Side-chain edits in a minibinder against a Burkholderia immunity protein

A phenylalanine in the loop between two strands is the landmark of this site on the target, an Immunity MXAN-0049 protein domain-containing protein from Burkholderia. All structures and binding effects here are computed, and none has been checked by experiment.

Target sequence: MTKIWTTEADYPESRMARYDDAKNGVDRFEWQAGKRVATPAPLSFELPRSGRPKIGDYGVIWSDILIPLVSEAVRVAIEELVNDDDVQFIPAVIGSSGGAIDGAYFLLNPLRKVDAVDHDASEPIMVKIHGFPDAKVGFKKMVLRPDFPAIGIGRQSDSPTYIVVGDQLADAVLRAAKKGVRFTPGVPPAG

Starting binder, 64 residues: MRRRERRRRLDRAIAELLERHPGVVIDEVIFPDGDDDFTAMLRELMANLDWVLNQVAKERAARQ

Modelled complex:
Amino acid sequence: MTKIWTTEADYPESRMARYDDAKNGVDRFEWQAGKRVATPAPLSFELPRSGRPKIGDYGVIWSDILIPLVSEAVRVAIEELVNDDDVQFIPAVIGSSGGAIDGAYFLLNPLRKVDAVDHDASEPIMVKIHGFPDAKVGFKKMVLRPDFPAIGIGRQSDSPTYIVVGDQLADAVLRAAKKGVRFTPGVPPAG
Amino acid sequence: MRRRERRRRLDRAIAELLERHPGVVIDEVIFPDGDDDFTAMLRELMANLDWVLNQVAKERAARQ
């Protein structure tokens, strides 16, 4: 069953790691292109001081560009299932007032674009931009195609902030992480 | 109240995003009525909108 990798519904704002494009020397949209990025490691993120308590419980710390920073355990669990050509892991330092967050974290960069959405069955959220065609910015109802590989991972081609995963990979991540992970089979309709 | 709070948060998030996308005017966003996932959905919406506005900026630059 195809899944979307997303934040927990109650993921705290204080635990969003901030990305600065200029400091890292990589435009944030490069991480959404489905391509390997050449960059000096480590990448730098900043966490508000208010996010520090119990941050060690998080196997995944989400960034404000919606790219997950995964723990060593989560990285290993993913690497055991996927091809080297499917993902890139780049060490990340998560700075904060009082010092960097303990533990090894890695930016997860999926290296494929996929079209995992059943567009005929799905209902988009549209934005009207003055002087441009209406654009999709999300889904009220997202129905995922059932044929995505069980150990697959990629970015949704027309909405690349969405990371698409197979259910075997999702289950492995859930076993490796205490907090910071949610996988959904799509966005069900209200009601 | 709760709907008004959601609209206020949406408007603030859009205003903050547009500081990085000068010259763009958003005429309308039709946001789904409430559920318990509003904060997560707002994050996803803003990230997707940021990506869309980056594509718009690239398209403008190519047209010059």

That landmark, target Phe132, meets the far end of the binder's second helix, which also lies against target Phe29, Leu66, Val137 and Thr161. A short binder strand pairs with the target strand running from Ile125 to Ile129. Each mutant is made from the running best, initially the starting binder, and compared with it. Residues belong to the binder unless marked as the target's.

1. What happens when tryptophan 51, in the second helix, is changed to phenylalanine? Prediction: The mutant ranks lower, so Trp51 stays. Either ring rests against target Phe29 and Pro160. Since the partners are the same, the likely difference is that tryptophan's larger double ring covers this nonpolar patch more fully.

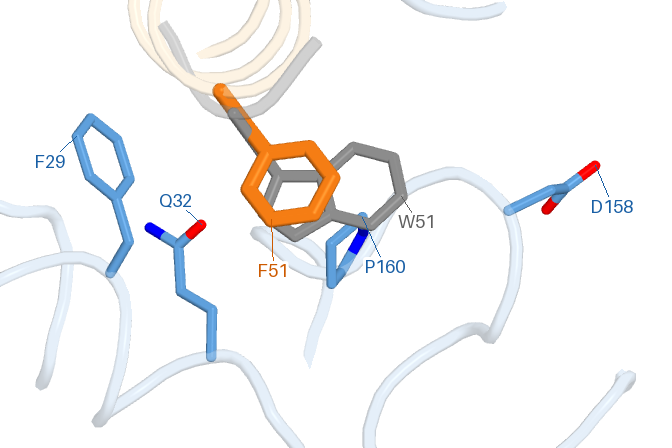
Tryptophan 51 to phenylalanine, with the old side chain gray, the new one orange and target residues, including Phe29 and Pro160, blue. These views use one predicted model apiece and draw its polar contacts as dashes; some don't hold up in repeat predictions, and the text doesn't count them.

2. How does valine 29 to isoleucine, in the binder's strand, fare? Prediction: It ranks higher and becomes the running best. Both side chains touch target Val127, and isoleucine's extra carbon may fill the space there better while keeping the branched shape that suits a strand. Nearby, Ile30, Phe31 and Pro32 gain contacts with target Lys128, Ile125 and Glu123, respectively, although Arg43 loses its hydrogen bond to target Thr7.

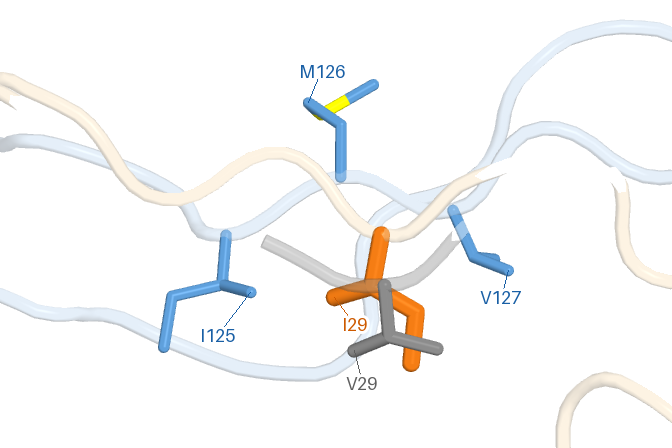
Valine 29 to isoleucine, beside target Ile125, Met126 and Val127.

3. What follows from asparagine 48 to histidine with arginine 63 to valine, both in the second helix? Prediction: The rank is about the same, and neither edit is kept. His48 preserves the hydrogen bonds to target Thr161 and Tyr162, trading one to the backbone of target Val137 for broader packing. Val63 gives up the arginine's contact with target Phe132. These gains and losses may offset each other.

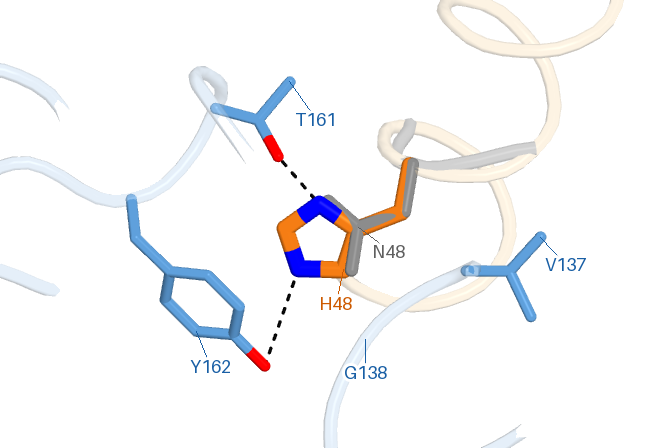
Asparagine 48 to histidine, among target Val137, Gly138, Thr161 and Tyr162.

4. What does isoleucine 30 to methionine do, just past the strand? Prediction: The mutant ranks about level with the running best and is set aside. Packing shifts from target Lys128 to target Ile125 and Met126, while Phe31 and Pro32 lose some contacts. The hydrogen bond to target Met126 persists; it joins the two backbones, so either residue can supply it.

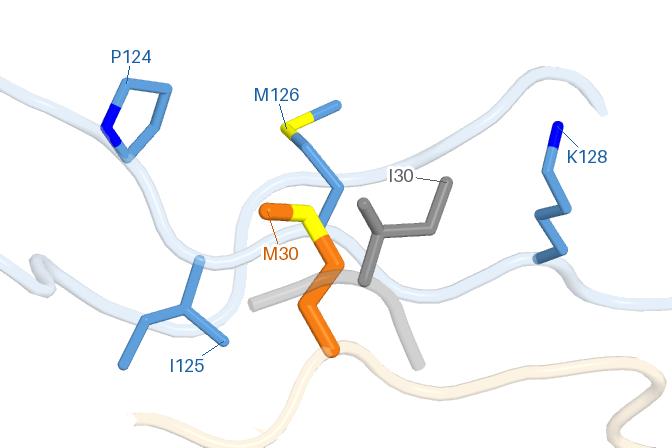
Isoleucine 30 to methionine, near target Ile125, Met126 and Lys128.

5. Where does isoleucine 29 to valine, combined with arginine 60 to leucine, rank? Prediction: Lower, leaving the running best unchanged. Val29 still touches target Val127, and Leu60, late in the second helix, settles against target Phe132, which the arginine only grazes. The strand edit undoes mutant 2, making it the likely cause, and the new leucine contact does not make up for it.

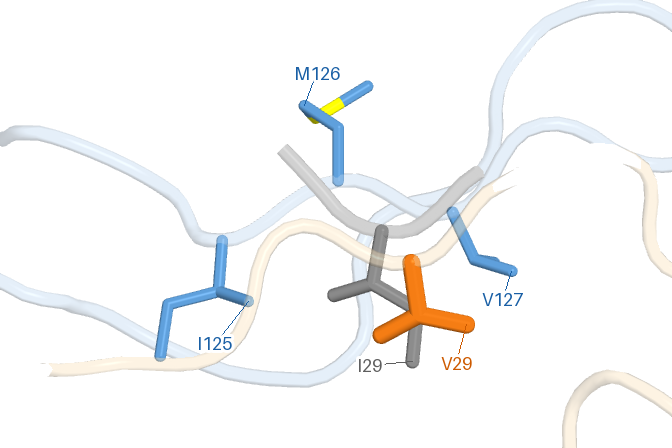
Isoleucine 29 to valine, beside target Ile125, Met126 and Val127.

6. How does the complex respond to glutamate 44 to glutamine, in the second helix? Prediction: Its modelled stability hardly changes, and Glu44 stays. The neutral amide lies closer against target Leu66 and Tyr162 and forms a hydrogen bond to target Thr161. Elsewhere, Asp37 gains a salt bridge to target Arg182, but Ile30 loses its backbone bond to target Met126, perhaps cancelling the gains.

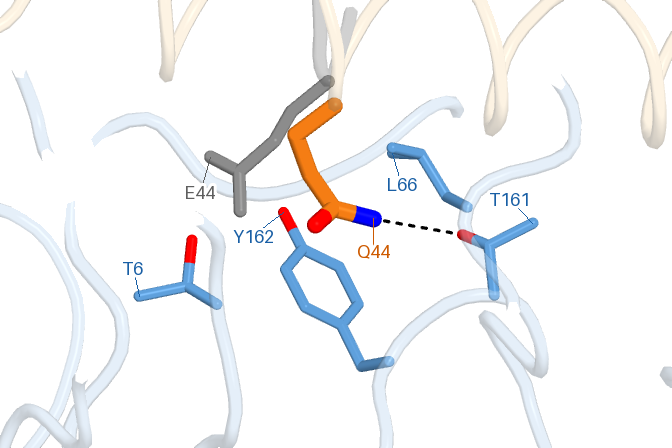
Glutamate 44 to glutamine, with target Thr6, Leu66, Thr161 and Tyr162.

7. What comes of aspartate 27 to tyrosine in the strand, plus alanine 47 to threonine in the second helix? Prediction: The pair is predicted to destabilize the complex and is dropped. Tyr27 maintains backbone pairing with target Lys128 but lacks the aspartate's hydrogen bond to target His130. Thr47 meets target Leu66 and Thr161 as alanine does, though threonine generally suits a helix less well. Either edit could be responsible.

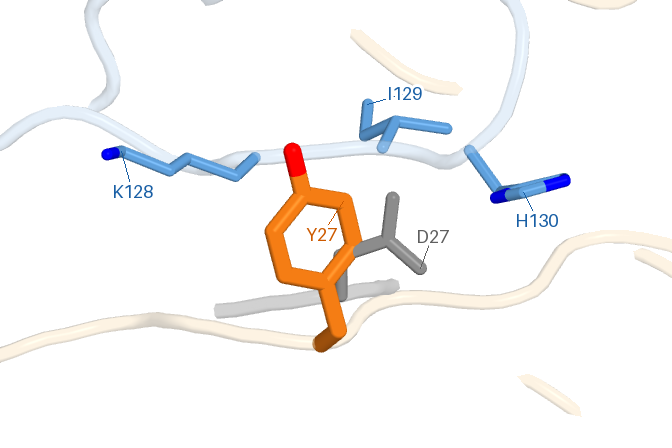
Aspartate 27 to tyrosine, alongside target Lys128, Ile129 and His130.

8. What is the effect of isoleucine 26 to glutamate, just before the strand, with glutamate 28 to glutamine, within it? Prediction: This mutant ranks lower and is not carried forward. Glu26 loses the isoleucine's nonpolar contact with target Val127, and the strand pairing slips by two residues: Gln28 now bonds to the backbone of target His130, and Ile30 to that of target Lys128. A charge replacing a hydrophobic anchor may prompt the slip, but neither edit is tested alone.

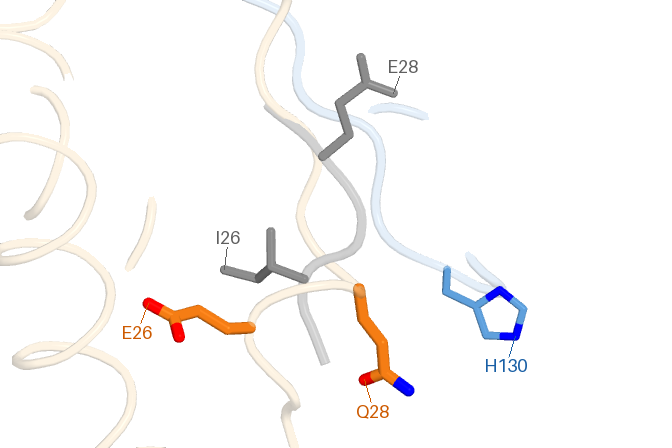
Isoleucine 26 to glutamate and glutamate 28 to glutamine, with target His130 and the old binder laid onto the new pose.

9. What if the strand instead takes isoleucine 29 to threonine? Prediction: The edit is predicted to destabilize the complex, so Ile29 remains. Threonine only brushes target Met126 and Val127, and neighboring Ile30 loses its backbone bond to target Met126. Threonine is branched like isoleucine but smaller and polar, which suggests that nonpolar bulk matters here.

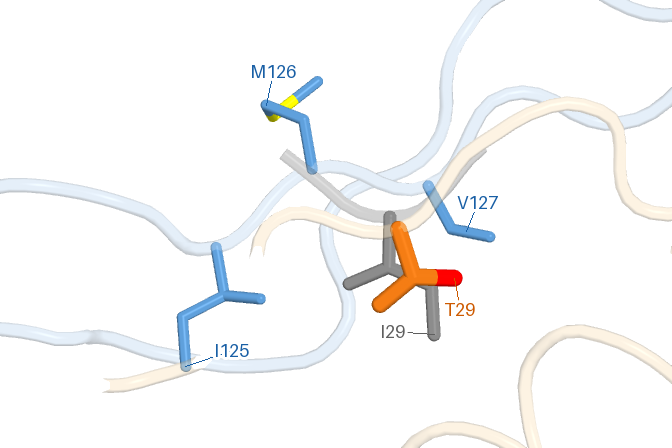
Isoleucine 29 to threonine, beside target Ile125, Met126 and Val127.

10. How do proline 32 to threonine, in the loop after the strand, and methionine 41 to lysine, in the second helix, fare together? Prediction: They leave the rank essentially unchanged and are not adopted. Thr32 gives up the proline's packing along target Glu123 to Ile125 and only skims target Lys140. Residue 41 makes glancing contact either way. A salt bridge gained between Asp37 and target Arg182 may compensate.

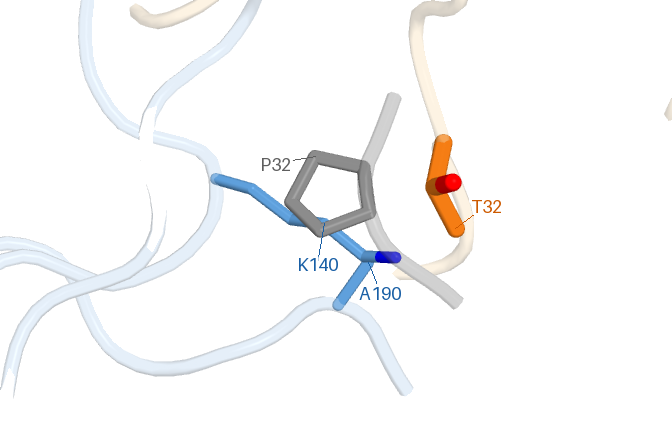
Proline 32 to threonine, near target Lys140 and Ala190, with the old binder laid onto the new pose.

11. What results from isoleucine 30 to aspartate in the loop, with leucine 45 to phenylalanine in the second helix? Prediction: The pair is predicted to stabilize the complex, and both edits enter the running best. Asp30 keeps the backbone bond to target Met126 and adds a salt bridge to target Lys140. Phe45 retains the leucine's contacts with target Ile125 and Val137 and also reaches target Val127. Charge pairing and fuller hydrophobic packing are both plausible causes, and their shares cannot be separated.

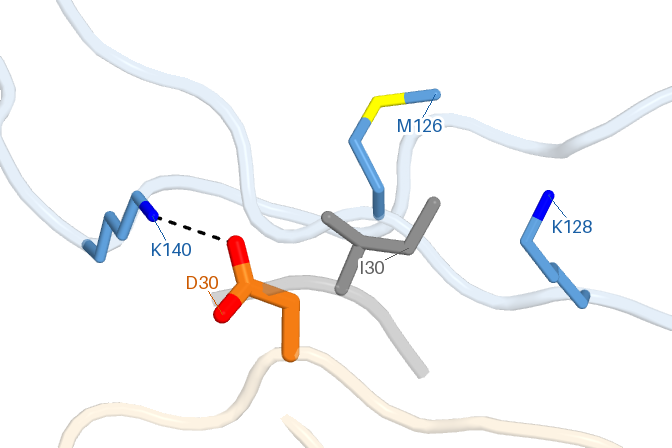
Isoleucine 30 to aspartate, with target Met126, Lys128 and Lys140.

12. What does glycine 34 to aspartate do, farther along the loop? Prediction: The rank holds roughly steady, and Gly34 stays. Glycine lightly touches target Ala190 and Gly191, at the end of that chain, while aspartate finds no lasting partner. This position seems to contribute little to the interface.

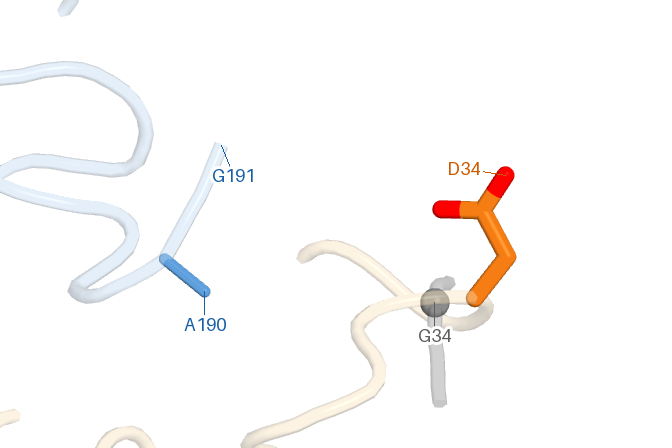
Glycine 34 to aspartate, near target Ala190 and Gly191.

13. Where do alanine 40 to valine and valine 56 to leucine, both in the second helix, place the design? Prediction: It ranks higher and takes over as the running best. Val40 grazes more of the target, from Thr6 to Ala9, while Leu56 lies against target Phe132 as valine does. Each adds a little nonpolar surface, but the contacts do not clearly explain the gain or assign it to one edit.

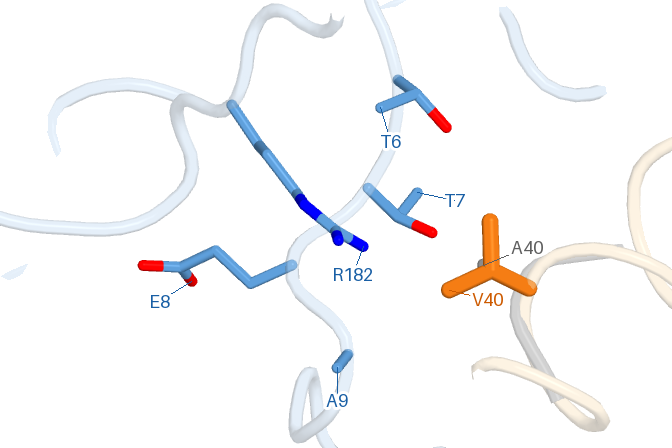
Alanine 40 to valine, facing target Thr6 to Ala9 and Arg182.

14. What happens with aspartate 37 to isoleucine in the loop and valine 52 to tyrosine in the second helix? Prediction: The mutant ranks lower, and both edits are discarded. Ile37 loses the salt bridge to target Arg182 and the contact with target Pro189. Tyr52 extends beyond target Val137 to target Ile129 and Ala135. The lost charge pair is a plausible cause, though the bulky ring might also fit poorly.

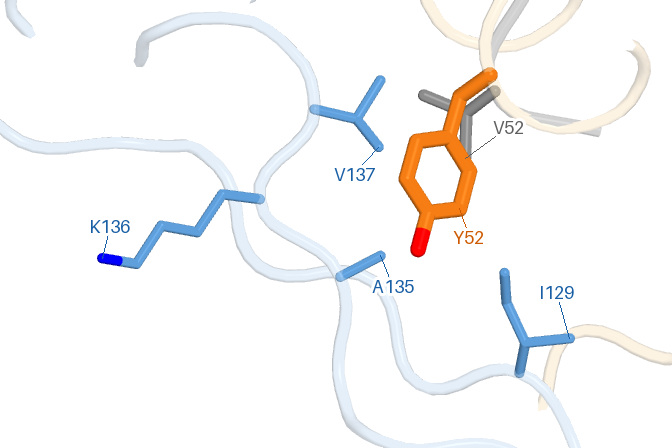
Valine 52 to tyrosine, among target Ile129, Ala135 and Val137.

15. How does valine 52 to threonine fare alone? Prediction: It ranks about even with the running best, which keeps Val52. The two side chains have nearly the same shape, and both touch target Val137. This contact appears to tolerate a hydroxyl in place of a methyl group.

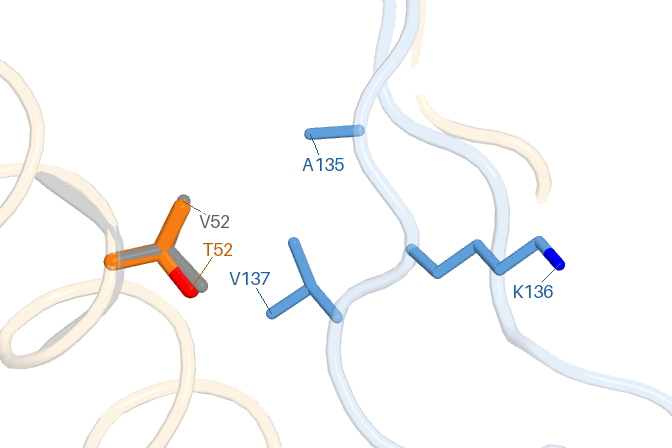
Valine 52 to threonine, beside target Ala135, Lys136 and Val137.

16. What follows from aspartate 37 to asparagine in the loop, with leucine 49 to arginine in the second helix? Prediction: Together they are predicted to destabilize the complex greatly, and neither is kept. Asn37 reduces the salt bridge with target Arg182 to a hydrogen bond. Arg49 still meets target Val137 but brings a charge onto nonpolar surface, and Asp30 loses its backbone bond to target Met126. Burying that charge may explain the size of the drop, though the edit is not isolated.

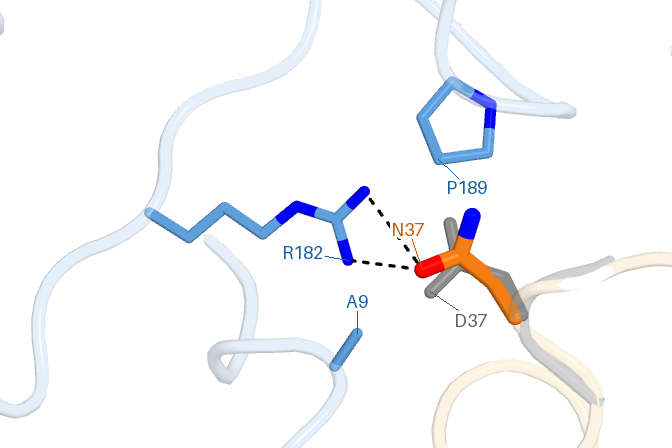
Aspartate 37 to asparagine, with target Ala9, Arg182 and Pro189.

17. What comes of phenylalanine 45 to tryptophan with alanine 47 to glutamate, both in the second helix? Prediction: The mutant ranks far lower, so the running best stands. Trp45 keeps contact with target Ile125 but loses target Val127 and Val137. Glu47 gains a hydrogen bond to target Gln32, yet sets a long, charged side chain against target Ile65 and Leu66. One or both replacements may be too large for the space.

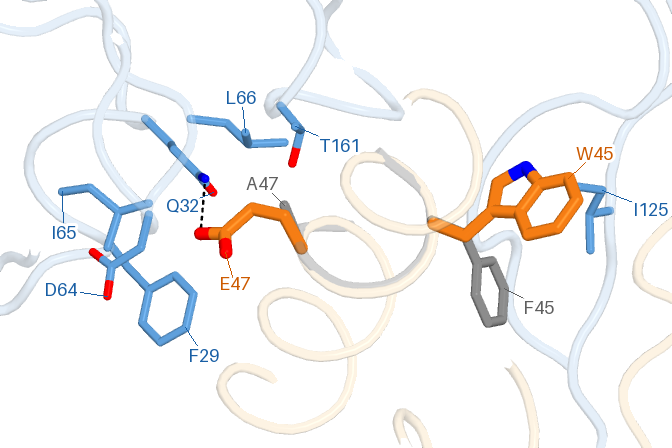
Phenylalanine 45 to tryptophan and alanine 47 to glutamate, with target Gln32, Ile65, Leu66, Ile125 and Thr161.

The best design overall is mutant 13, which carries Ile29, Asp30, Val40, Phe45 and Leu56. It ranks far higher than the starting binder, and its interface is predicted with confidence.

Final sequence: MRRRERRRRLDRAIAELLERHPGVVIDEIDFPDGDDDFTVMLREFMANLDWVLNQLAKERAARQ

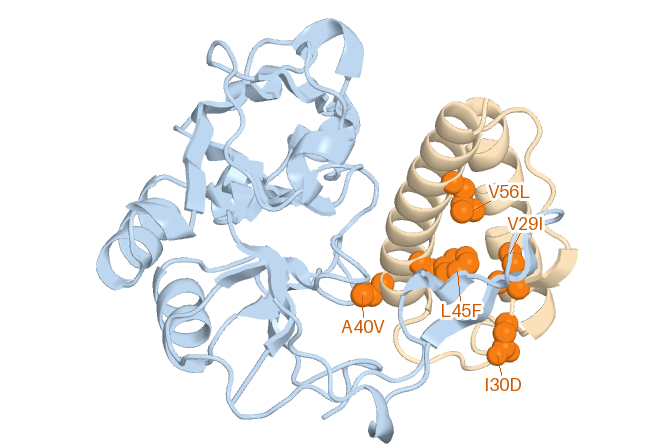
The final complex, with the target pale blue, the binder pale orange and side chains that differ from the start as orange spheres.

The predictions favor a binder whose backbone pairs with target Met126, Lys128 and His130, with a branched hydrophobic side chain at position 29 against target Val127; isoleucine outranks both valine and threonine. Around this strand they favor aspartates at 27, 30 and 37, facing target His130, Lys140 and Arg182, although the evidence for each comes from paired edits.

Along the second helix, they favor tryptophan at 51 over target Phe29 and Pro160. Paired edits also point to phenylalanine at 45 across target Ile125, Val127 and Val137, a small residue at 47, leucine at 49, and valine at 40 together with leucine at 56, the latter beside target Phe132. Positions 34, 44 and 52 each accept a modest polar replacement without benefit. The changes to avoid appear to be shrinking residue 29 or 51, shifting the strand pairing, overfilling position 45 or 47, and placing charge at 26, 47 or 49, where the target offers largely nonpolar surface.